# Tuning a minibinder against a DUF86 protein

The starting design is a helical minibinder of 92 residues, set against a DUF86 domain-containing protein from Pseudomonadota.

Target sequence: MTDQLSLGSKLAHNIGLIVLASQELERHLKVLVAASDASGARSGIDLHKRLERRGLGDVVTRFLSVATITEGDALDLEDYFSGLLDRRNKVVHHFIETYGEDLEAGRHENVLLNLATLYDELRKSAGTLKDINLSLLEHFLAEPTLQLANEAEPPSRLNGAR

Starting binder: MSLAEALSRLLRAQQAGDDEEARRLAEELLKLAVEYPIEFFASNITVDPESEESKAFMREHGLTPEEYRAYVIRQNGREFFLEVLGDEYRRR

Predicted starting complex, target first:
């Protein structure tokens, strides 16, 4: 009994995984950008909403700008994300141009390995950003604040939240 | 080491397939994110303890300016992350 998939099915599967992993990376990068650039909860929520319409390239550029402001070590991050973005764009937007020669020559396993490698890197990168964001959420949820009469009140009573 | 620098080193270790270094850096990164969330999230939050609203709040609740700053940052962090990630957190 064989579980062999056609080449077309294997390609579609890996491309689909790359698309989904890219979306997860983008999602969590947008949360980090909004958190890093926010002057309070409302401004952060508004910024995150505005980022919904931005593609991964625009979001990466903004993240690197914010990260550079705080640390000055943006070159490695810029190179890392630019490389990932370029490879993802070749799969999603330029697939035939990028892989057509290998496919016509019968080098199918090279193509599948390239796709699987890109997926694995995107998945790990997205997972890392997700873990950071969820750890921050858990931090803010785990420690009880001071017992205040108005703890649940909107931030409009607090300075700097608008 | 900054959170951005730690993230960069972790991503490079993952890219290189250095699983031992990646695991070590992931532990360090999450420790930094948990122990110093204010350095990353709150760098742009303005807390003005001299406004009349802030003074009234501190008097009502017996807070020092340091406690007030921590409260403001925590309430904003809680509101932000719960709004943008609350559904995903609940699925865990």
């Amino acid at each position: 009994m064989t579980d062999q998939l056609s080449l077309g099915s294997k390609l579609a599967h890996n491309i689909g995984l790359i698309v989904l992993a890219s979306q997860e990376l983008e999602r969590h990068l947008k949360v980090l950008v909004a958190a890093s650039d926010a002057s309070g909860a409302r401004s952060g929520i508004d910024l995150h909403k505005r980022l919904e319409r931005r593609g991964l390239g625009d979001v990466v550029t903004r993240f690197l700008s914010v990260a550079t402001i705080t640390e000055g070590d943006a070159l490695d991050l810029e190179d890392y994300f630019s490389g990932l973005l370029d490879r993802r764009n070749k799969v999603v937007h330029h697939f035939i141009e990028t892989y057509g020669e290998d496919l016509e020559a019968g080098r199918h396993e090279n193509v599948l390995l390239n796709l699987a490698t890109l997926y694995d890197e995107l998945r790990k990168s997205a997972g890392t950003l997700k873990d950071i964001n969820l750890s921050l959420l858990e931090h803010f949820l785990a420690e009880p604040t001071l017992q205040l009469a108005n703890e649940a009140e909107p931030p409009s009573r607090l300075n700097g939240a608008r | 080491m900054s959170l951005a620098e730690a993230l960069s080193r972790l991503l490079r270790a993952q890219q290189a397939g250095d699983d031992e270094e990646a695991r070590r850096l992931a532990e360090e990164l999450l420790k930094l994110a948990v122990e110093y969330p204010i350095e990353f999230f709150a760098s742009n939050i303005t807390v003005d303890p001299e406004s009349e609203e802030s003074k009234a709040f501190m008097r009502e609740h017996g807070l020092t300016p340091e406690e007030y700053r921590a409260y403001v940052i925590r309430q904003n962090g809680r509101e932000f992350f719960l709004e943008v990630l609350g559904d995903e957190y609940r699925r865990r």

The binder's first helix rests Leu7 and Leu11 on a patch including target Phe63, Leu77 and Tyr80. Its second helix reaches target Ile132 and Phe140, while its fourth lays Phe80 and Phe81 against target Val31 and Ala35. All structures and changes in binding here come from computation, not experiment.

Each mutant is compared with the baseline, the best design so far. Mutations always refer to the binder.

## 1. Gln14Asp

Q: What does Gln14Asp do in the first helix?

A: Predicted affinity decreases. Aspartate still touches target Lys124 but loses glutamine's hydrogen bond to target Thr128, perhaps because it is too short. Gln14 stays.

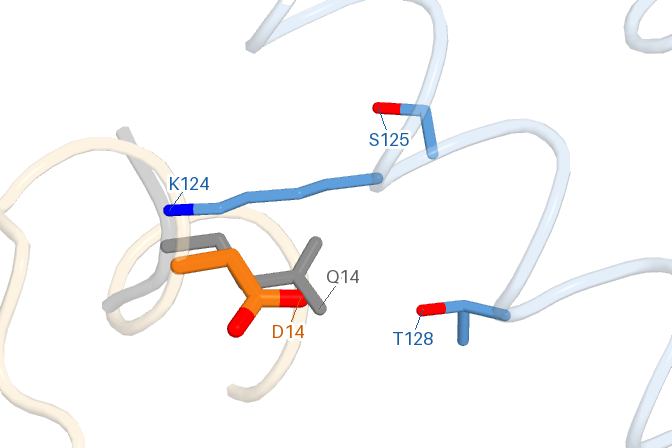
Gln14Asp beside target Lys124 and Thr128, with the old side chain gray, the new one orange and target residues blue. In every panel, a dashed line is a polar contact in that particular model; the text counts only contacts that most of the models share.

## 2. Positions 11, 45, 77 and 83

Q: How do Leu11Val, Ile45Tyr, Gly77Tyr and Glu83Trp fare together?

A: Predicted affinity is about the same, so the baseline stands. Binder Tyr77 reaches target Ala35 and Phe140, while the smaller Val11 gives up target Phe81 and Ser125. Gains and losses may cancel.

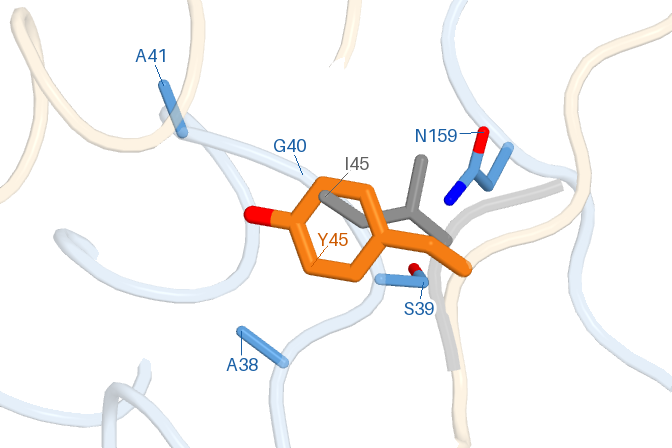
Ile45Tyr near target Ser39 and Gly40.

## 3. Glu83Arg

Q: What if Glu83Arg reverses a charge in the fourth helix?

A: Predicted affinity holds steady, and Glu83 stays. Both side chains lean on target Ile45, suggesting that the sign of the charge matters little here.

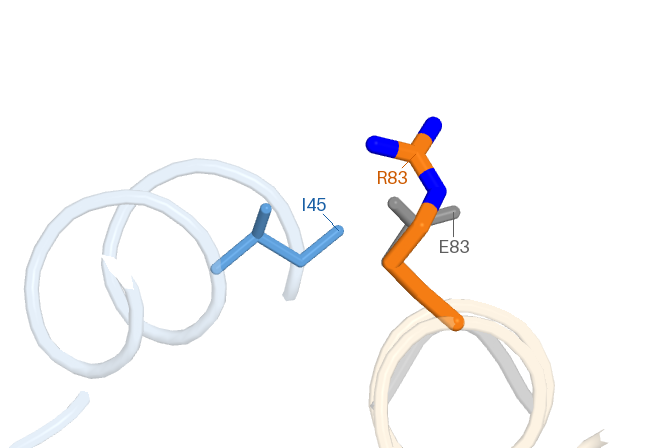
Glu83Arg beside target Ile45.

## 4. Positions 63, 80, 81 and 83

Q: What comes of Leu63Lys, Phe80Tyr, Phe81Leu and Glu83Pro?

A: Predicted affinity is far lower, and the mutant is discarded. It cannot be placed reliably, so its contacts are unknown. The original phenylalanines cover a broad, mostly nonpolar surface, and proline can disrupt their helix, but no single mutation can be blamed.

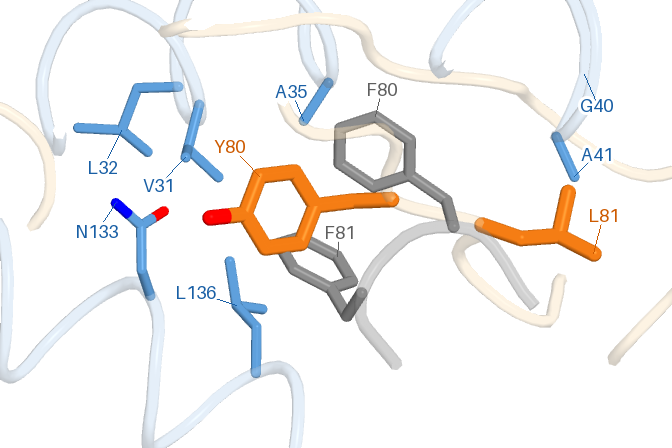
Phe80Tyr and Phe81Leu, overlaid on the baseline pose, near target Val31, Ala35 and Leu136.

## 5. Positions 41, 48, 83 and 88

Q: And Phe41Tyr, Asp48Lys, Glu83Ile and Glu88Lys?

A: Predicted affinity decreases sharply, so none is kept. No trustworthy arrangement emerges. In the baseline, binder Glu88 forms salt bridges with target Arg27 and Lys130. These could repel a lysine, though the other mutations may contribute too.

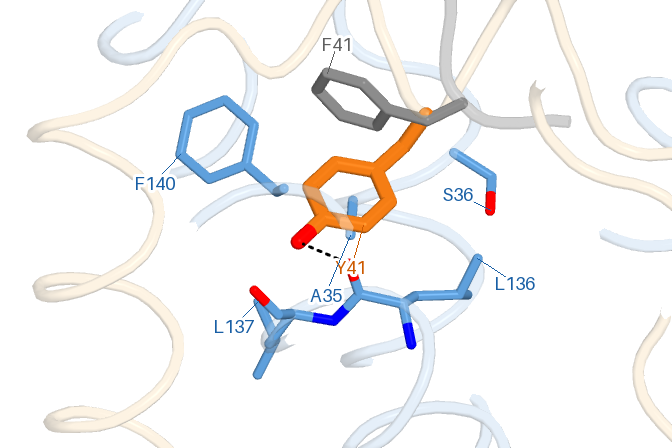
Phe41Tyr near target Ala35 and Phe140.

## 6. Positions 7 and 82

Q: What happens with Leu7Ile and Leu82Glu?

A: Predicted affinity is lower, and both leucines stay. Position 7 trades target Phe63, Leu77 and Leu129 for target Ile132. Position 82 keeps target Leu141 but loses target Leu137. Altered branching and a charge beside greasy residues are both plausible causes.

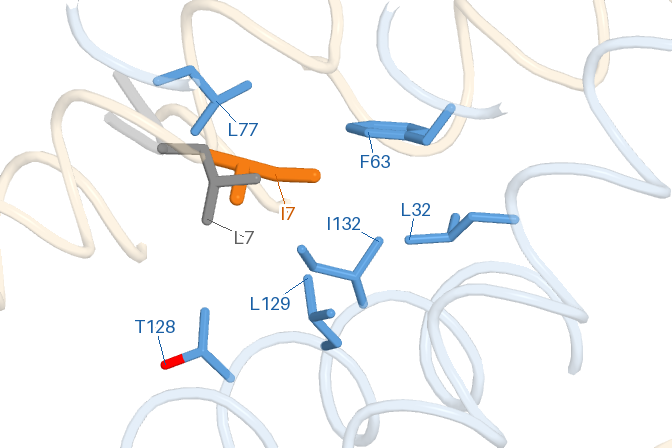
Leu7Ile among target Phe63, Leu77, Leu129 and Ile132.

## 7. Phe57Ile

Q: How does Phe57Ile affect the design?

A: Predicted affinity is essentially unchanged. This third-helix position loses its contact with target Leu148, which therefore seems dispensable. The baseline keeps Phe57.

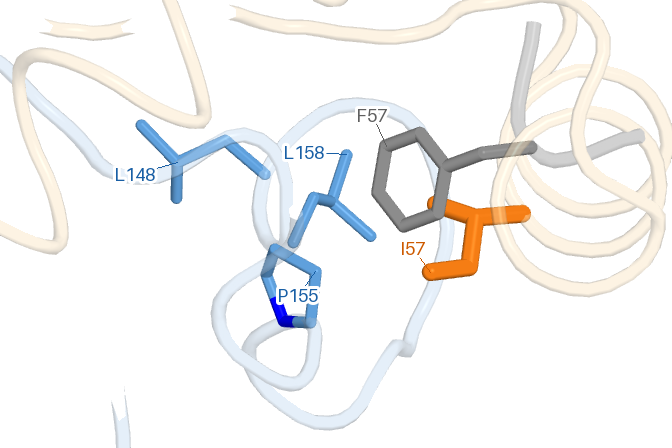
Phe57Ile near target Leu148, Pro155 and Leu158.

## 8. Positions 8, 12, 37 and 67

Q: What do Ser8Gly, Arg12Lys, Pro37Val and Glu67Gln do?

A: Predicted affinity increases, making this the baseline. Position 37 switches from target His139 and Phe140 to target Leu136, and nearby binder Ala33 and Val34 gain nonpolar contacts. Binder Lys12 rests on target Asp76, while positions 8 and 67 make little or no contact. Removing proline may help the second helix settle, but that mutation is not tested alone.

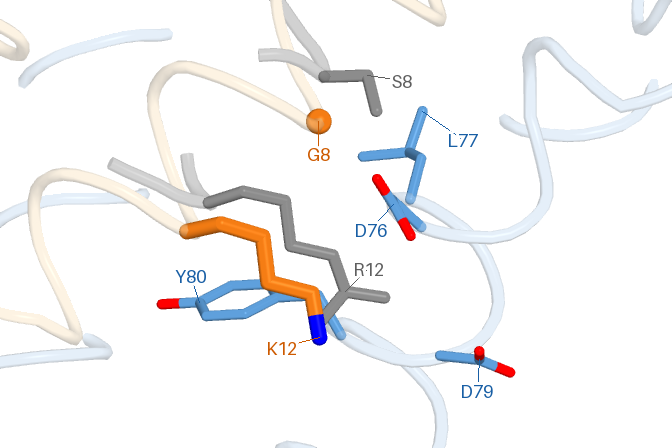
Arg12Lys and Ser8Gly near target Asp76, Leu77 and Tyr80.

## 9. Positions 30 and 40

Q: What if Leu30Lys and Phe40Gln make the second helix more polar?

A: Predicted affinity is higher, and both carry forward. Position 30 moves from target Asp131 and Ile132 to target Ser135, position 40 stays on target Ser36, and binder Tyr36 gains a hydrogen bond to that same serine. Polar side chains may suit these serines better, though their separate effects are unknown.

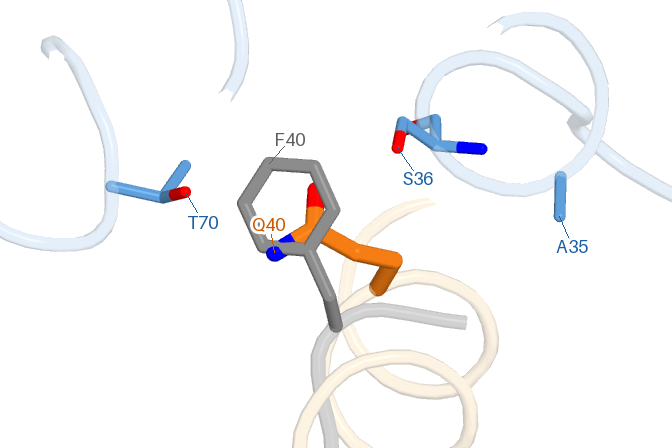
Phe40Gln near target Ala35, Ser36 and Thr70.

## 10. Positions 11, 29, 63 and 89

Q: How about Leu11Lys, Leu29Ile, Leu63Tyr and Tyr89Glu?

A: Predicted affinity stays level, so none is adopted. The binder shifts, and position 89 loses target Leu137, Glu138 and Leu141. New salt bridges, from binder Lys11 to target Asp76 and binder Lys30 to target Asp131, may compensate.

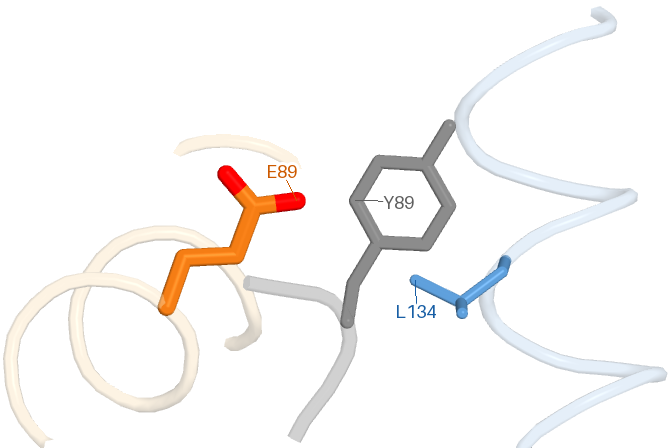
Tyr89Glu near target Leu134, with the old binder overlaid on the new pose.

## 11. Asn44Arg

Q: What does Asn44Arg change in the second helix?

A: Predicted affinity is similar, and Asn44 stays. Arginine adds a salt bridge to target Asp37 but drops a hydrogen bond to the backbone of target Ala38. Binder Glu88 also loses its bridge to target Lys130, so the exchange may be even.

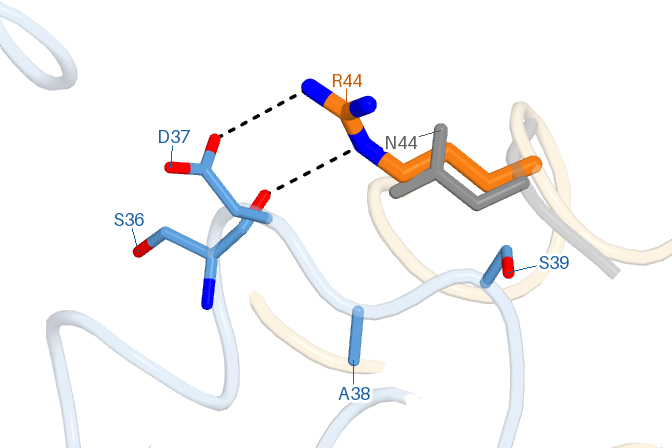
Asn44Arg beside target Ser36, Asp37 and Ala38.

## 12. Positions 3, 14, 61 and 89

Q: What follows from Leu3Val, Gln14Glu, His61Thr and Tyr89Arg?

A: Predicted affinity hardly moves, and the baseline stands. Binder Glu14 lacks the hydrogen bond to target Thr128, and Arg89 retains only target Leu137. The binder repositions and its first helix finds other contacts, so that hydrogen bond's value may depend on context.

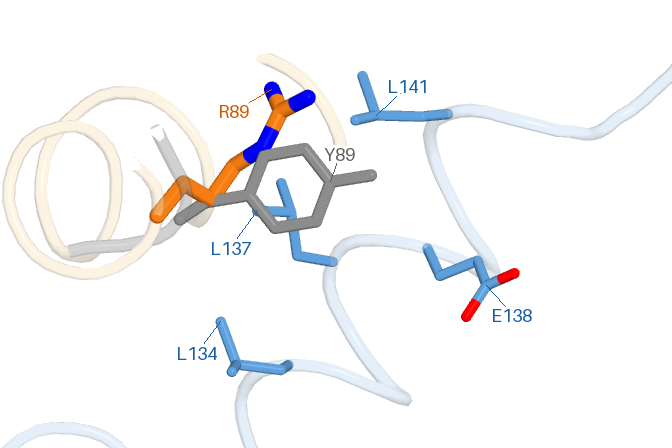
Tyr89Arg near target Leu137, Glu138 and Leu141.

## 13. Positions 5, 11, 44 and 80

Q: How do Glu5Arg, Leu11Glu, Asn44His and Phe80Lys combine?

A: Predicted affinity is much lower, and all are dropped. The pose changes, with position 80 losing target Val31, Ala34, Ala41, Gly44 and Ile45. Putting a charge in this nonpolar patch is a likely cost, although the other mutations may share responsibility.

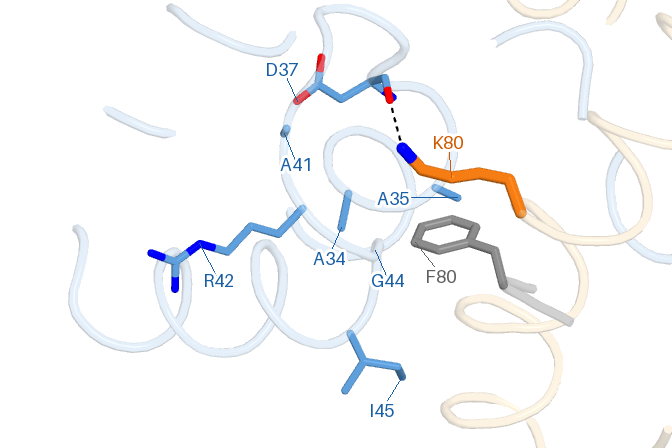
Phe80Lys near target Ala35, Asp37 and Ile45.

## 14. Positions 29, 35, 71 and 80

Q: What about Leu29Met, Glu35Gly, Tyr71Trp and Phe80Leu?

A: Predicted affinity is comparable, leaving the baseline in place. Binder Leu80 still covers target Ala35, Ala41, Gly44 and Ile45. In this combination, at least, a hydrophobic side chain without a ring appears sufficient.

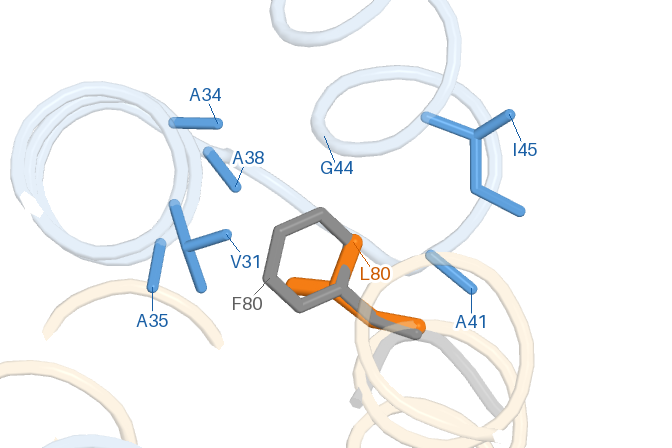
Phe80Leu among target Val31, Ala35, Ala41 and Ile45.

## 15. Gly77Val

Q: What does Gly77Val do in the fourth helix?

A: Predicted affinity increases, and Val77 joins the baseline. Glycine only grazes target Phe140, whereas valine sits against it. Neighboring contacts rearrange, with binder Val34 gaining that ring and binder Val37 and Phe81 leaving it. Valine probably fills a gap. Tyrosine also reaches the ring in mutant 2, where its bulk or the accompanying mutations may mask a benefit.

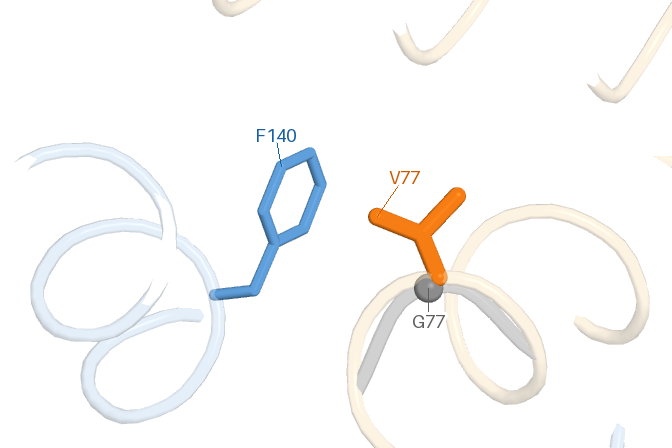
Gly77Val beside target Phe140.

## 16. Positions 12 and 69

Q: What is the effect of Lys12Tyr and Arg69Ile?

A: Predicted affinity remains about the same, so neither is kept. Position 12 swaps a salt bridge with target Asp79 for packing against target Tyr80 and a hydrogen bond to its backbone, plausibly a fair trade. Position 69 has no lasting contact either way.

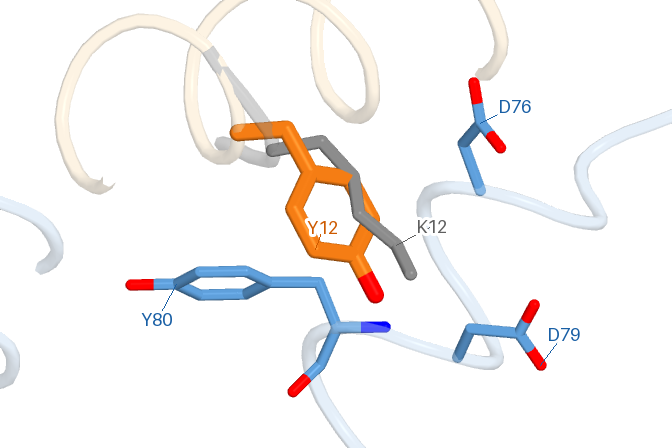
Lys12Tyr near target Asp76, Asp79 and Tyr80.

## What this target wants

The best design is mutant 15, carrying Ser8Gly, Arg12Lys, Leu30Lys, Pro37Val, Phe40Gln, Glu67Gln and Gly77Val. Its predicted affinity is far higher than the starting design's, and its interface is modelled with confidence.

Final binder: MSLAEALGRLLKAQQAGDDEEARRLAEELKKLAVEYVIEQFASNITVDPESEESKAFMREHGLTPEQYRAYVIRQNVREFFLEVLGDEYRRR

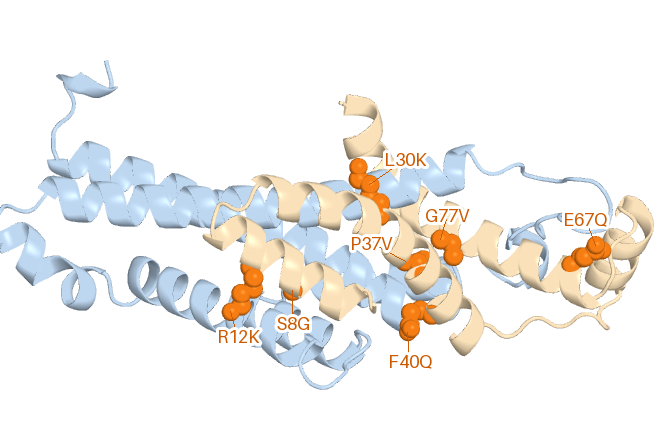
The final complex, with the target pale blue, the binder pale orange and side chains that differ from the start as orange spheres.

The predictions favor a hydrophobic face on the binder's fourth helix: large nonpolar residues at 80 and 81 against target Val31 and Ala35, leucine at 82 against target Leu137, and valine at 77 against target Phe140. Only that valine's gain is traced to a single mutation. Elsewhere, they favor leucine at 7 near target Phe63 and Leu77, and possibly valine at 37 on target Leu136.

Around these patches, they favor polar partners: glutamine at 14 for target Thr128, lysine at 30 together with glutamine at 40 beside the target's serines, and probably an acid at 88 for target Arg27 and Lys130. Binder positions 44, 57 and 83 each tolerate a substitution.

The predictions argue against aspartate at 14. With less certainty, since these mutations come in groups, they also discourage isoleucine at 7, lysine at 80 or 88, glutamate at 82 and proline at 83.